A binder at this site had to cover exposed hydrophobic side chains while also satisfying the acidic residues and backbone polar groups around them. The target was a BrnT family toxin from Alphaproteobacteria, and the binder was a 124-residue nanobody. All structures and binding effects described here were computed, not measured in a laboratory.

Target sequence: MDLDWHPAKSDKNLAERGFGFDCAALVFLGPVLAKVDGRADCGEVRVNALGEIDGVVYHVTYTDREEVRWIISARRADRKERRLWLAFLSNS

Starting nanobody: QVQLVETGGGLVQPGGSLRLSCTASGFTFRSYIMNWVRQAPGKGLEWLSGIMAKYNITSYADSVKGRFTISRDNAKNTLYLQMNSLQPDDTAVYFCARSDLRVGYRGVGGLDYWGQGTQVTVSS

The predicted pose of the binder on its target:
């Protein structure tokens, strides 16, 4: 299974948030805290993942199709999510 | 059946270099994220580096950044780790491992198939 994304969404994220999905994809090369998004609809399962890149925790939304993980959105984690991440690492 | 076989380990003096290889079979290598992990004597598993399939994007643990380089040759189904400036605390068994992104992660996980490992010893 590999990672992919729509280039236009990645370009928008880079312009608005200062990083693209090529950066966000790096969370999946290490430990990940993932939870299925219960508000997902339209027949696709969306998953929210927390992961760390160079000391910074990111929140990445993805969906898996056929052998490819599609990154849908990415942002830096908020304070509550960073606390969840630290607790996850401590209990792992 | 998935198989990963590491080669290239050995004894090296501090400051030296080694290149590890991992030959893959039993799956479509060019469609998978691949990783290097090590285990020093008496310690837990340490993820070192990973490389994506489509975009060849790489990542490194801080402990090896700037000294180690991951690469792949999809035509040869082979993963590589070039290790430079080796020090005694790099002594470990080195594993290549395949990512399985479909499994939810709890703790250290997401690597579903592992090689047998190759020993690297850095000693004067």
């Amino acid at each position: 299974m590999d990672l992919d994304w729509h280039p236009a969404k990645s370009d928008k994220n880079l312009a608005e948030r200062g990083f693209g999905f090529d950066c966000a994809a790096l969370v999946f090369l290490g430990p990940v805290l993932a939870k299925v998004d219960g508000r997902a609809d339209c027949g696709e399962v969306r998953v929210n993942a927390l992961g760390e890149i160079d000391g910074v925790v990111y929140h990445v939304t993805y969906t898996d199709r056929e052998e490819v993980r599609w990154i849908i959105s990415a942002r830096r984690a908020d304070r509550k999510e960073r606390r969840l991440w630290l607790a996850f690492l401590s209990n792992s | 059946q998935v198989q990963l076989v590491e080669t290239g380990g050995g004894l090296v003096q501090p400051g030296g270099s080694l290149r590890l290889s991992c030959t893959a079979s039993g799956f479509t290598f060019r469609s998978y994220i691949m990783n290097w992990v090590r285990q020093a004597p008496g310690k837990g598993l340490e993820w070192l580096s990973g490389i994506m399939a489509k975009y060849n994007i790489t990542s490194y643990a801080d402990s090896v950044k700037g000294r180690f380089t991951i690469s792949r040759d999809n035509a040869k189904n082979t993963l590589y780790l070039q290790m430079n400036s080796l020090q005694p605390d790099d002594t470990a068994v080195y594993f290549c491992a395949r990512s399985d992104l479909r499994v939810g992660y709890r703790g250290v996980g997401g690597l579903d198939y592992w090689g047998q490992g190759t020993q690297v010893t850095v000693s004067s």

Numbering runs sequentially along each chain rather than following an antibody scheme. Every swap was made in the binder, and each mutant was compared with its parent, the best design up to that point.

The first mutant changed I to S at position 33, in CDR1, where isoleucine rested against target L3 and L29. Introducing serine greatly decreased the predicted affinity. No reliable bound arrangement emerged, probably because a small hydroxyl side chain could not cover those leucines.

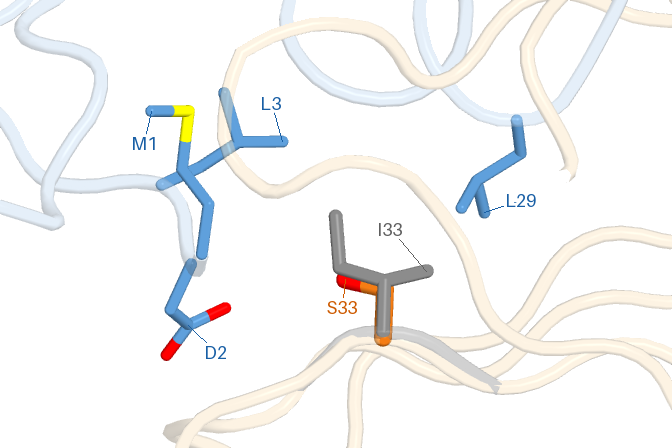
I to S at position 33, laid onto the parent's pose, with the old side chain gray, the new one orange and target M1, D2, L3 and L29 blue. Here and below, any dashes link polar atoms that lie close in one sampled model; only those that persist from model to model count as bonds in the text.

Two CDR2 swaps came together, A to S at position 53 and Y to P at position 55. The alanine touched target D2 and hydrogen-bonded to it through its backbone, while the tyrosine lay against target D4 and W5, hydrogen-bonding to D4. In predicted binding, the pair made the nanobody far inferior to the parent. The complex could not be modelled with confidence. Proline may have distorted the loop as well as removing the aromatic ring, but the two swaps' effects could not be separated.

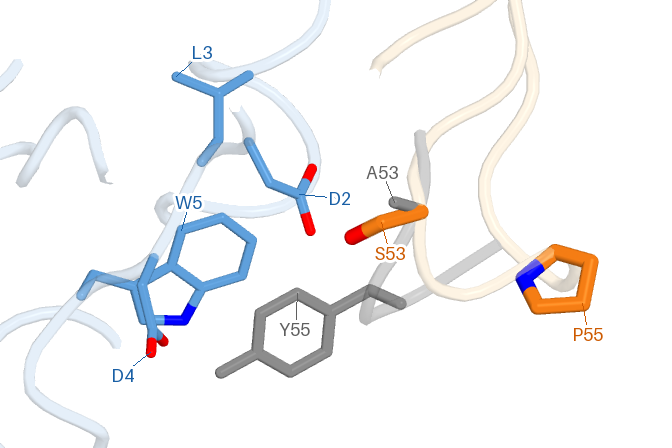
A to S at position 53 and Y to P at position 55, laid onto the parent's pose beside target D2, L3, D4 and W5.

In CDR3, Y to G at position 105 removed a ring that leaned on target V32. This mutant was expected to bind about as well as the parent, which was retained. Glycine only grazed target G30 and P31. Elsewhere, binder M52 gained contact with target L26, and binder S31 lost its backbone hydrogen bonds to target M1 and D2. The ring appeared dispensable.

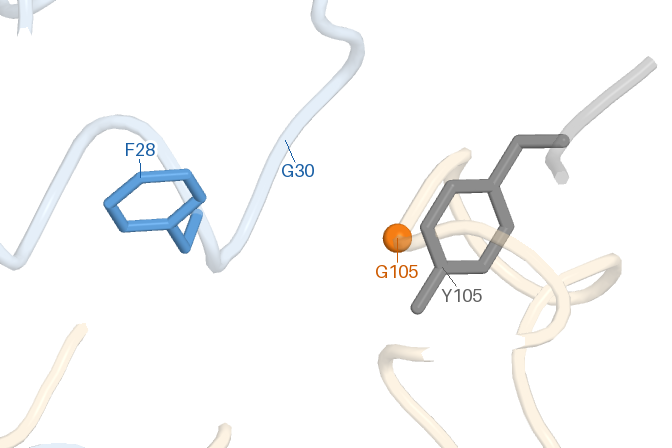
Y to G at position 105 near target F28 and G30, with the parent laid onto the mutant's pose.

Y to R at position 32 replaced a CDR1 ring that lay against target M1. Introducing arginine decreased the computed affinity. With no dependable pose to inspect, one possibility was that a long, charged chain fitted poorly beside the target's N-terminus.

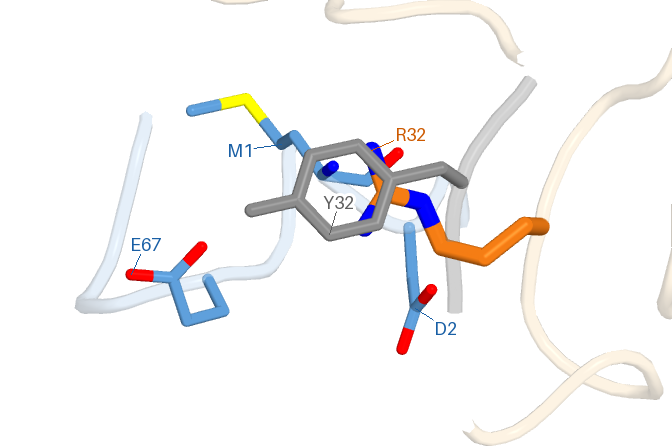
Y to R at position 32, with target M1, D2 and E67.

R to E at position 102 reversed the charge of a CDR3 residue that touched target M1 and formed a salt bridge with target E67. For binding, the swap was predicted to leave the nanobody far behind the parent. Its placement became uncertain, plausibly because an attraction to E67 had turned into repulsion.

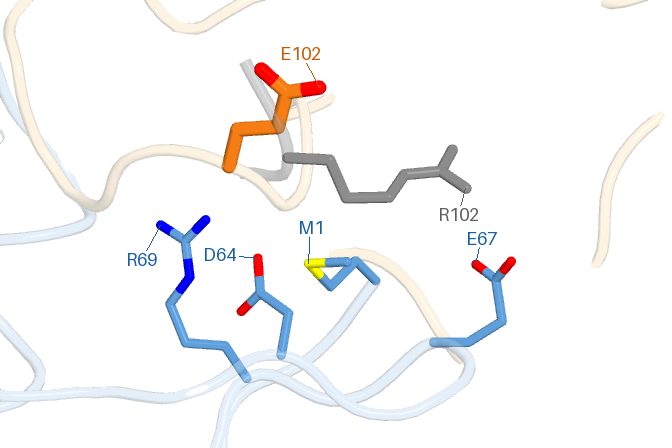
R to E at position 102, laid onto the parent's pose beside target M1, D64, E67 and R69.

K to R at position 54 altered a CDR2 lysine that lay along target D4, formed a salt bridge with it and hydrogen-bonded through its backbone to target D2. The mutant was expected to bind much more weakly than the parent. It gave no trustworthy complex. Since the charge was conserved, the broader guanidinium group may have been the obstacle.

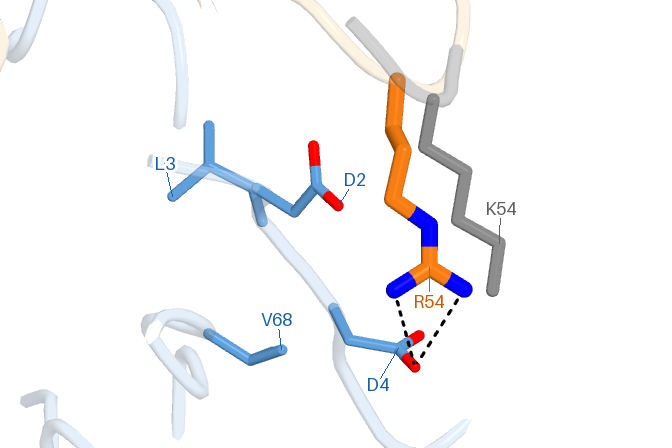
K to R at position 54, with target D2, L3, D4 and V68.

R to M at position 102 put a neutral chain in place of the arginine that met target M1 and E67. Introducing methionine sharply lowered the predicted affinity, and no convincing pose was found. Together with the glutamate mutant, this suggested that losing the positive group near the target's acidic loop was costly even without added repulsion.

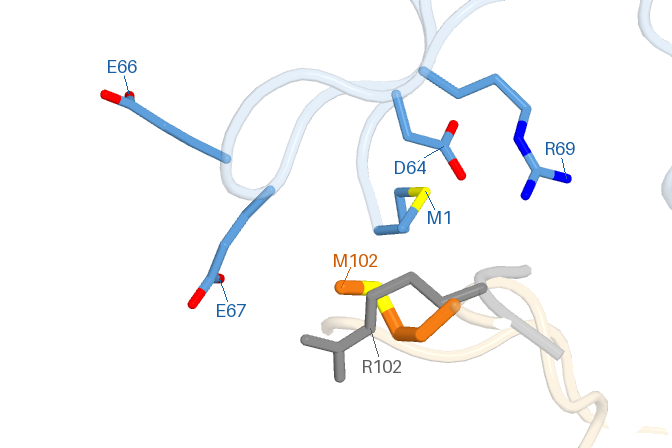
R to M at position 102, with target M1, D64, E66, E67 and R69.

S to R at position 59 lengthened a CDR2 residue that touched target L29. In modelled binding, the swap made the nanobody far superior to the parent. Arginine lay against target L26 and L29 and hydrogen-bonded to the backbone of target L26 and E52. It probably suited this spot because its aliphatic stem could cover the leucines while its tip reached carbonyl oxygens. This mutant became the parent.

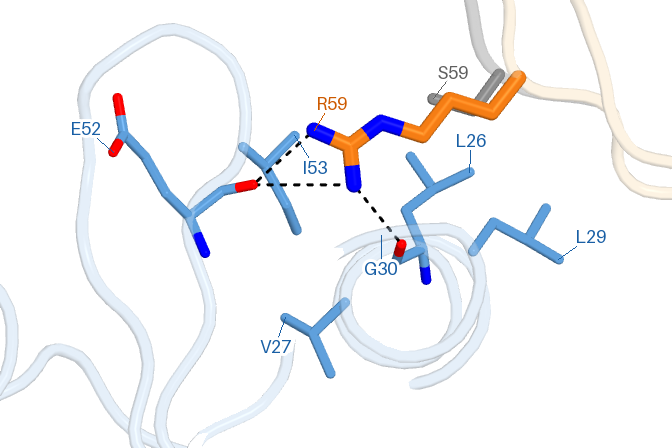
S to R at position 59, with target L26, V27, L29, G30, E52 and I53.

L to I at position 101 reshaped a CDR3 leucine that nestled against target M1, L3 and R69, with a backbone hydrogen bond to R69. The mutant was predicted to bind far more weakly than the parent. Isoleucine kept the M1 and R69 interactions but lost L3, suggesting that branching nearer the backbone put its bulk in a less useful place.

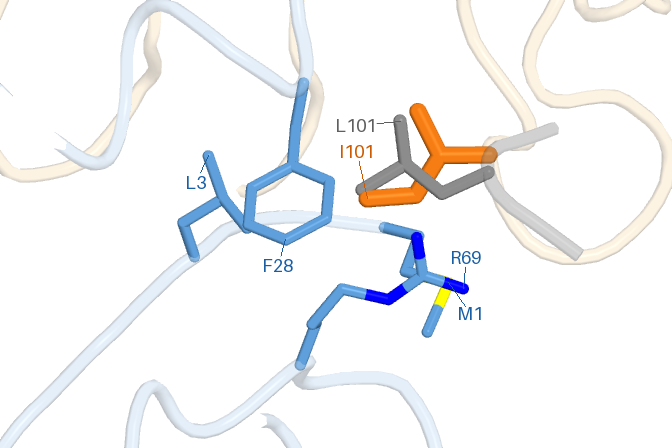
L to I at position 101, with target M1, L3, F28 and R69.

R to W at position 59 exchanged the arginine that covered target L26 and L29 and bonded to the backbone of L26 and E52. Introducing tryptophan greatly reduced the computed affinity. The ring still touched both leucines, but the hydrogen bonds were gone and the nanobody sat differently. Hydrophobic cover alone was apparently insufficient.

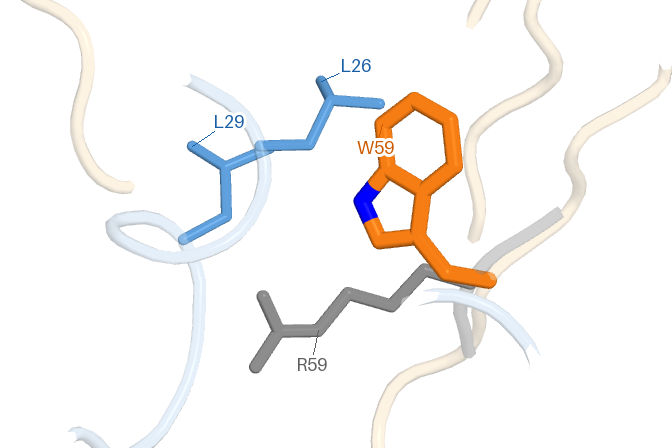
R to W at position 59 beside target L26 and L29, with the parent laid onto the mutant's pose.

Y to H at position 32 placed a smaller ring where tyrosine contacted target M1. In predicted binding, this made the nanobody superior to the parent. Histidine hydrogen-bonded to the backbone of M1. A compact ring may have held a polar nitrogen at a distance that neither tyrosine nor the longer arginine could match. The swap was carried forward alongside binder R59.

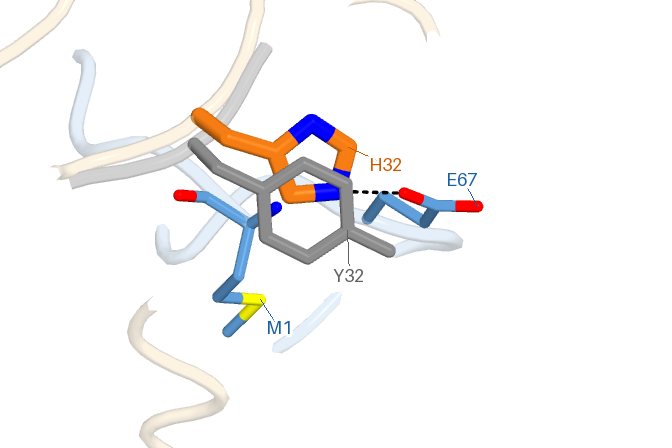
Y to H at position 32, with target M1 and E67.

R to Y at position 59 substituted a phenol for the arginine spanning target L26, L29 and the E52 backbone. The mutant was expected to show much weaker binding than the parent. Tyrosine kept the leucine contacts, but the hydrogen bonds disappeared and the nanobody shifted. Like tryptophan, it seemed unable to reproduce arginine's flexible reach to the target backbone.

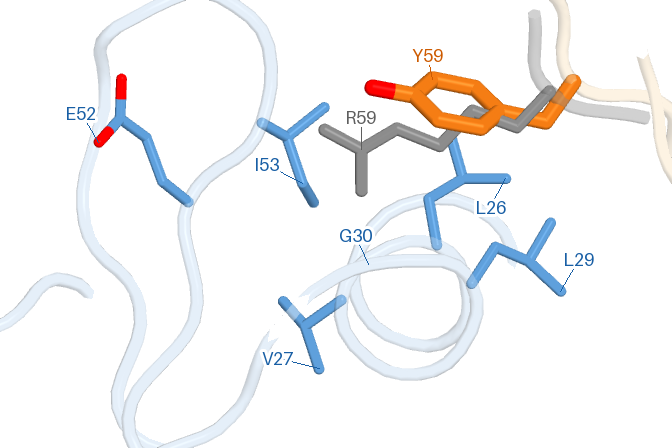
R to Y at position 59, with target L26, V27, L29, G30, E52 and I53.

A CDR3 mutant combined D to I at position 100 with G to S at position 104. The aspartate only brushed target M1, and the glycine had no consistent partner on the target. Introducing the pair greatly decreased the predicted affinity and left the pose unresolved. The contacts did not explain this, although either swap might have changed the loop's shape.

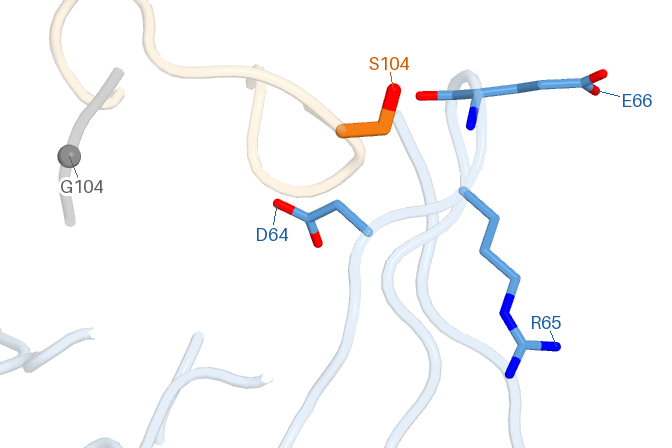
G to S at position 104, laid onto the parent's pose near target D64, R65 and E66.

L to V at position 101 shortened the side chain that met target M1, L3 and R69. In computed binding, valine made the nanobody far inferior to the parent. No reliable complex was obtained. Valine and isoleucine both branch at the beta carbon, so the position probably needed leucine's shape as well as its hydrophobicity.

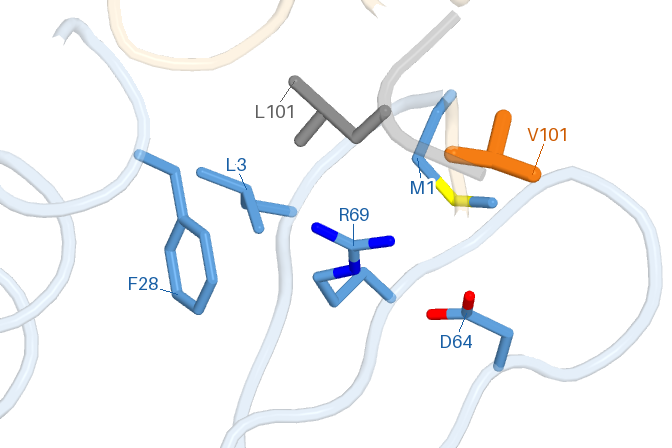
L to V at position 101, with target M1, L3, F28, D64 and R69.

In CDR2, M to L at position 52 was paired with T to A at position 58. The methionine contacted target L3, A25 and L29, while the threonine skimmed target L26 and L29. The mutant was predicted to bind more strongly than the parent. Leucine settled against target L3, W5 and L29, and alanine stayed only faintly in touch with L26. Binder Y55 gained a hydrogen bond to the backbone of target W5, while binder R102 lost one to the backbone of target E66. Leucine may have fitted the hydrophobic patch more snugly, but neither swap was tested alone. Both passed into the new parent.

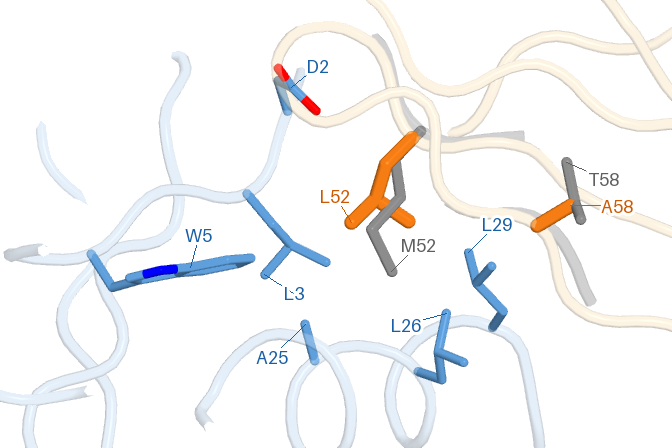
M to L at position 52 and T to A at position 58, with target D2, L3, W5, A25, L26 and L29.

Y to S at position 55 removed the ring that rested on target D4 and W5 and hydrogen-bonded to both. Introducing serine steeply lowered the modelled affinity. Serine made no lasting target contact, binder H32 lost its bond to target M1, and binder L101 lost a contact with target F28. The hydroxyl probably needed the ring to carry it to the target, and the ring may also have steadied the wider interface.

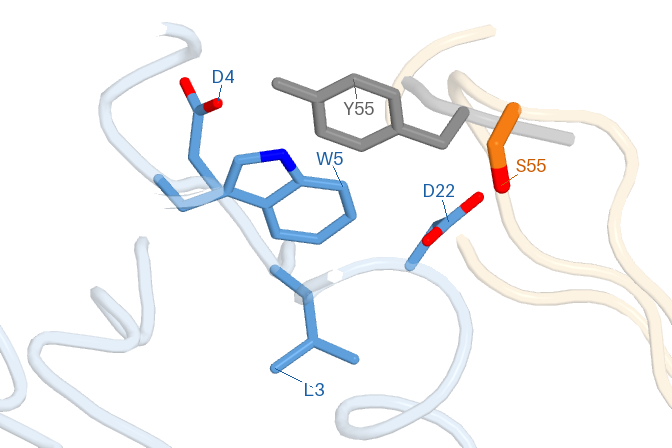
Y to S at position 55, with target L3, D4, W5 and D22.

A to T at position 53 enlarged the alanine that sat against target D2 and bonded to it through the backbone. In expected binding, threonine left the nanobody far below the parent. It made only glancing contact with target M1, D2 and L3, and the hydrogen bond was lost. Binder L52 gained contact with target A25, but binder I33 lost its backbone bond to M1 and its packing against D2 and L3. The branched side chain seemed to push the target's first strand away.

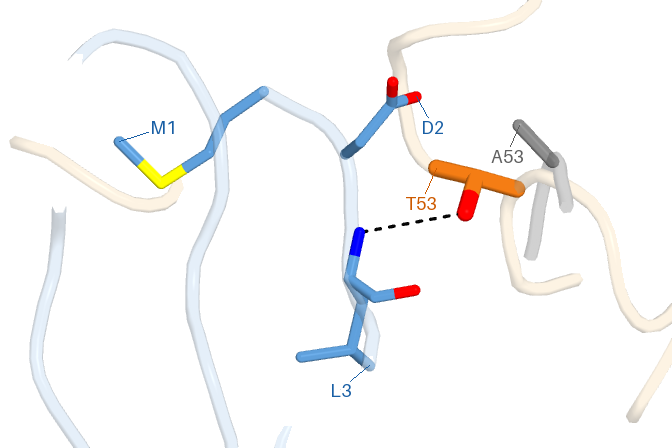
A to T at position 53, with target M1, D2 and L3.

A to F at position 53 put an aromatic ring on the same alanine beside target D2. The mutant was predicted to bind much more weakly than the parent. It could not be placed reliably, which agreed with the threonine mutant in suggesting room for little more than a methyl group.

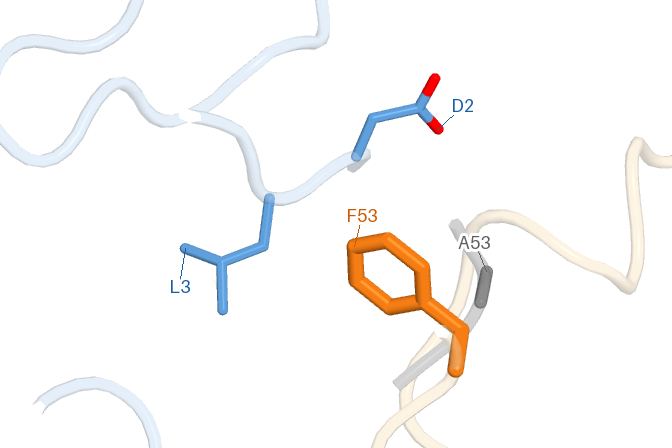
A to F at position 53, with target D2 and L3.

The best design overall carried Y to H at position 32, M to L at position 52, T to A at position 58 and S to R at position 59. It was predicted to bind far better than the starting nanobody, through a confidently modelled interface.

Final nanobody: QVQLVETGGGLVQPGGSLRLSCTASGFTFRSHIMNWVRQAPGKGLEWLSGILAKYNIARYADSVKGRFTISRDNAKNTLYLQMNSLQPDDTAVYFCARSDLRVGYRGVGGLDYWGQGTQVTVSS

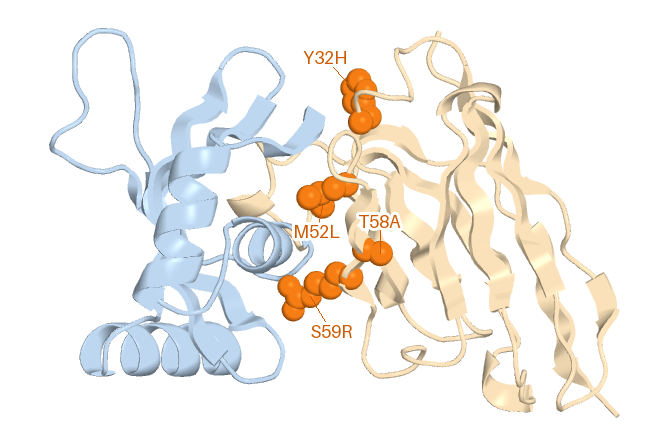
The whole final complex, with the target pale blue, the binder pale orange and the side chains that differ from the start as orange spheres.

The predictions favored a binder that fitted closely along the target's first strand and covered the hydrophobic patch around target L3, L26, F28 and L29. Along the strand, they favored a compact polar ring at binder position 32, a small alanine at 53, lysine at 54 to pair with target D4, and tyrosine at 55 to reach target D4 and W5. Over the patch, they favored aliphatic side chains at binder I33 and L101, with L52 supported only in combination with A58. The largest predicted gain came from arginine at binder position 59, which joined leucine packing to hydrogen bonds with the target backbone. Arginine was also preferred at binder position 102, although its salt bridge was absent from the final model, whereas the ring at 105 mattered little.

The swaps to avoid, on these predictions, were added bulk at 53, serine at 33 or 55, aromatic rings at 59, arginine at 32, loss of the positive charge at 102, and the paired change at 100 and 104. Even arginine for lysine at 54, and isoleucine or valine for leucine at 101, were strongly disfavored, so this site appeared to demand a particular side-chain shape as well as matching chemistry.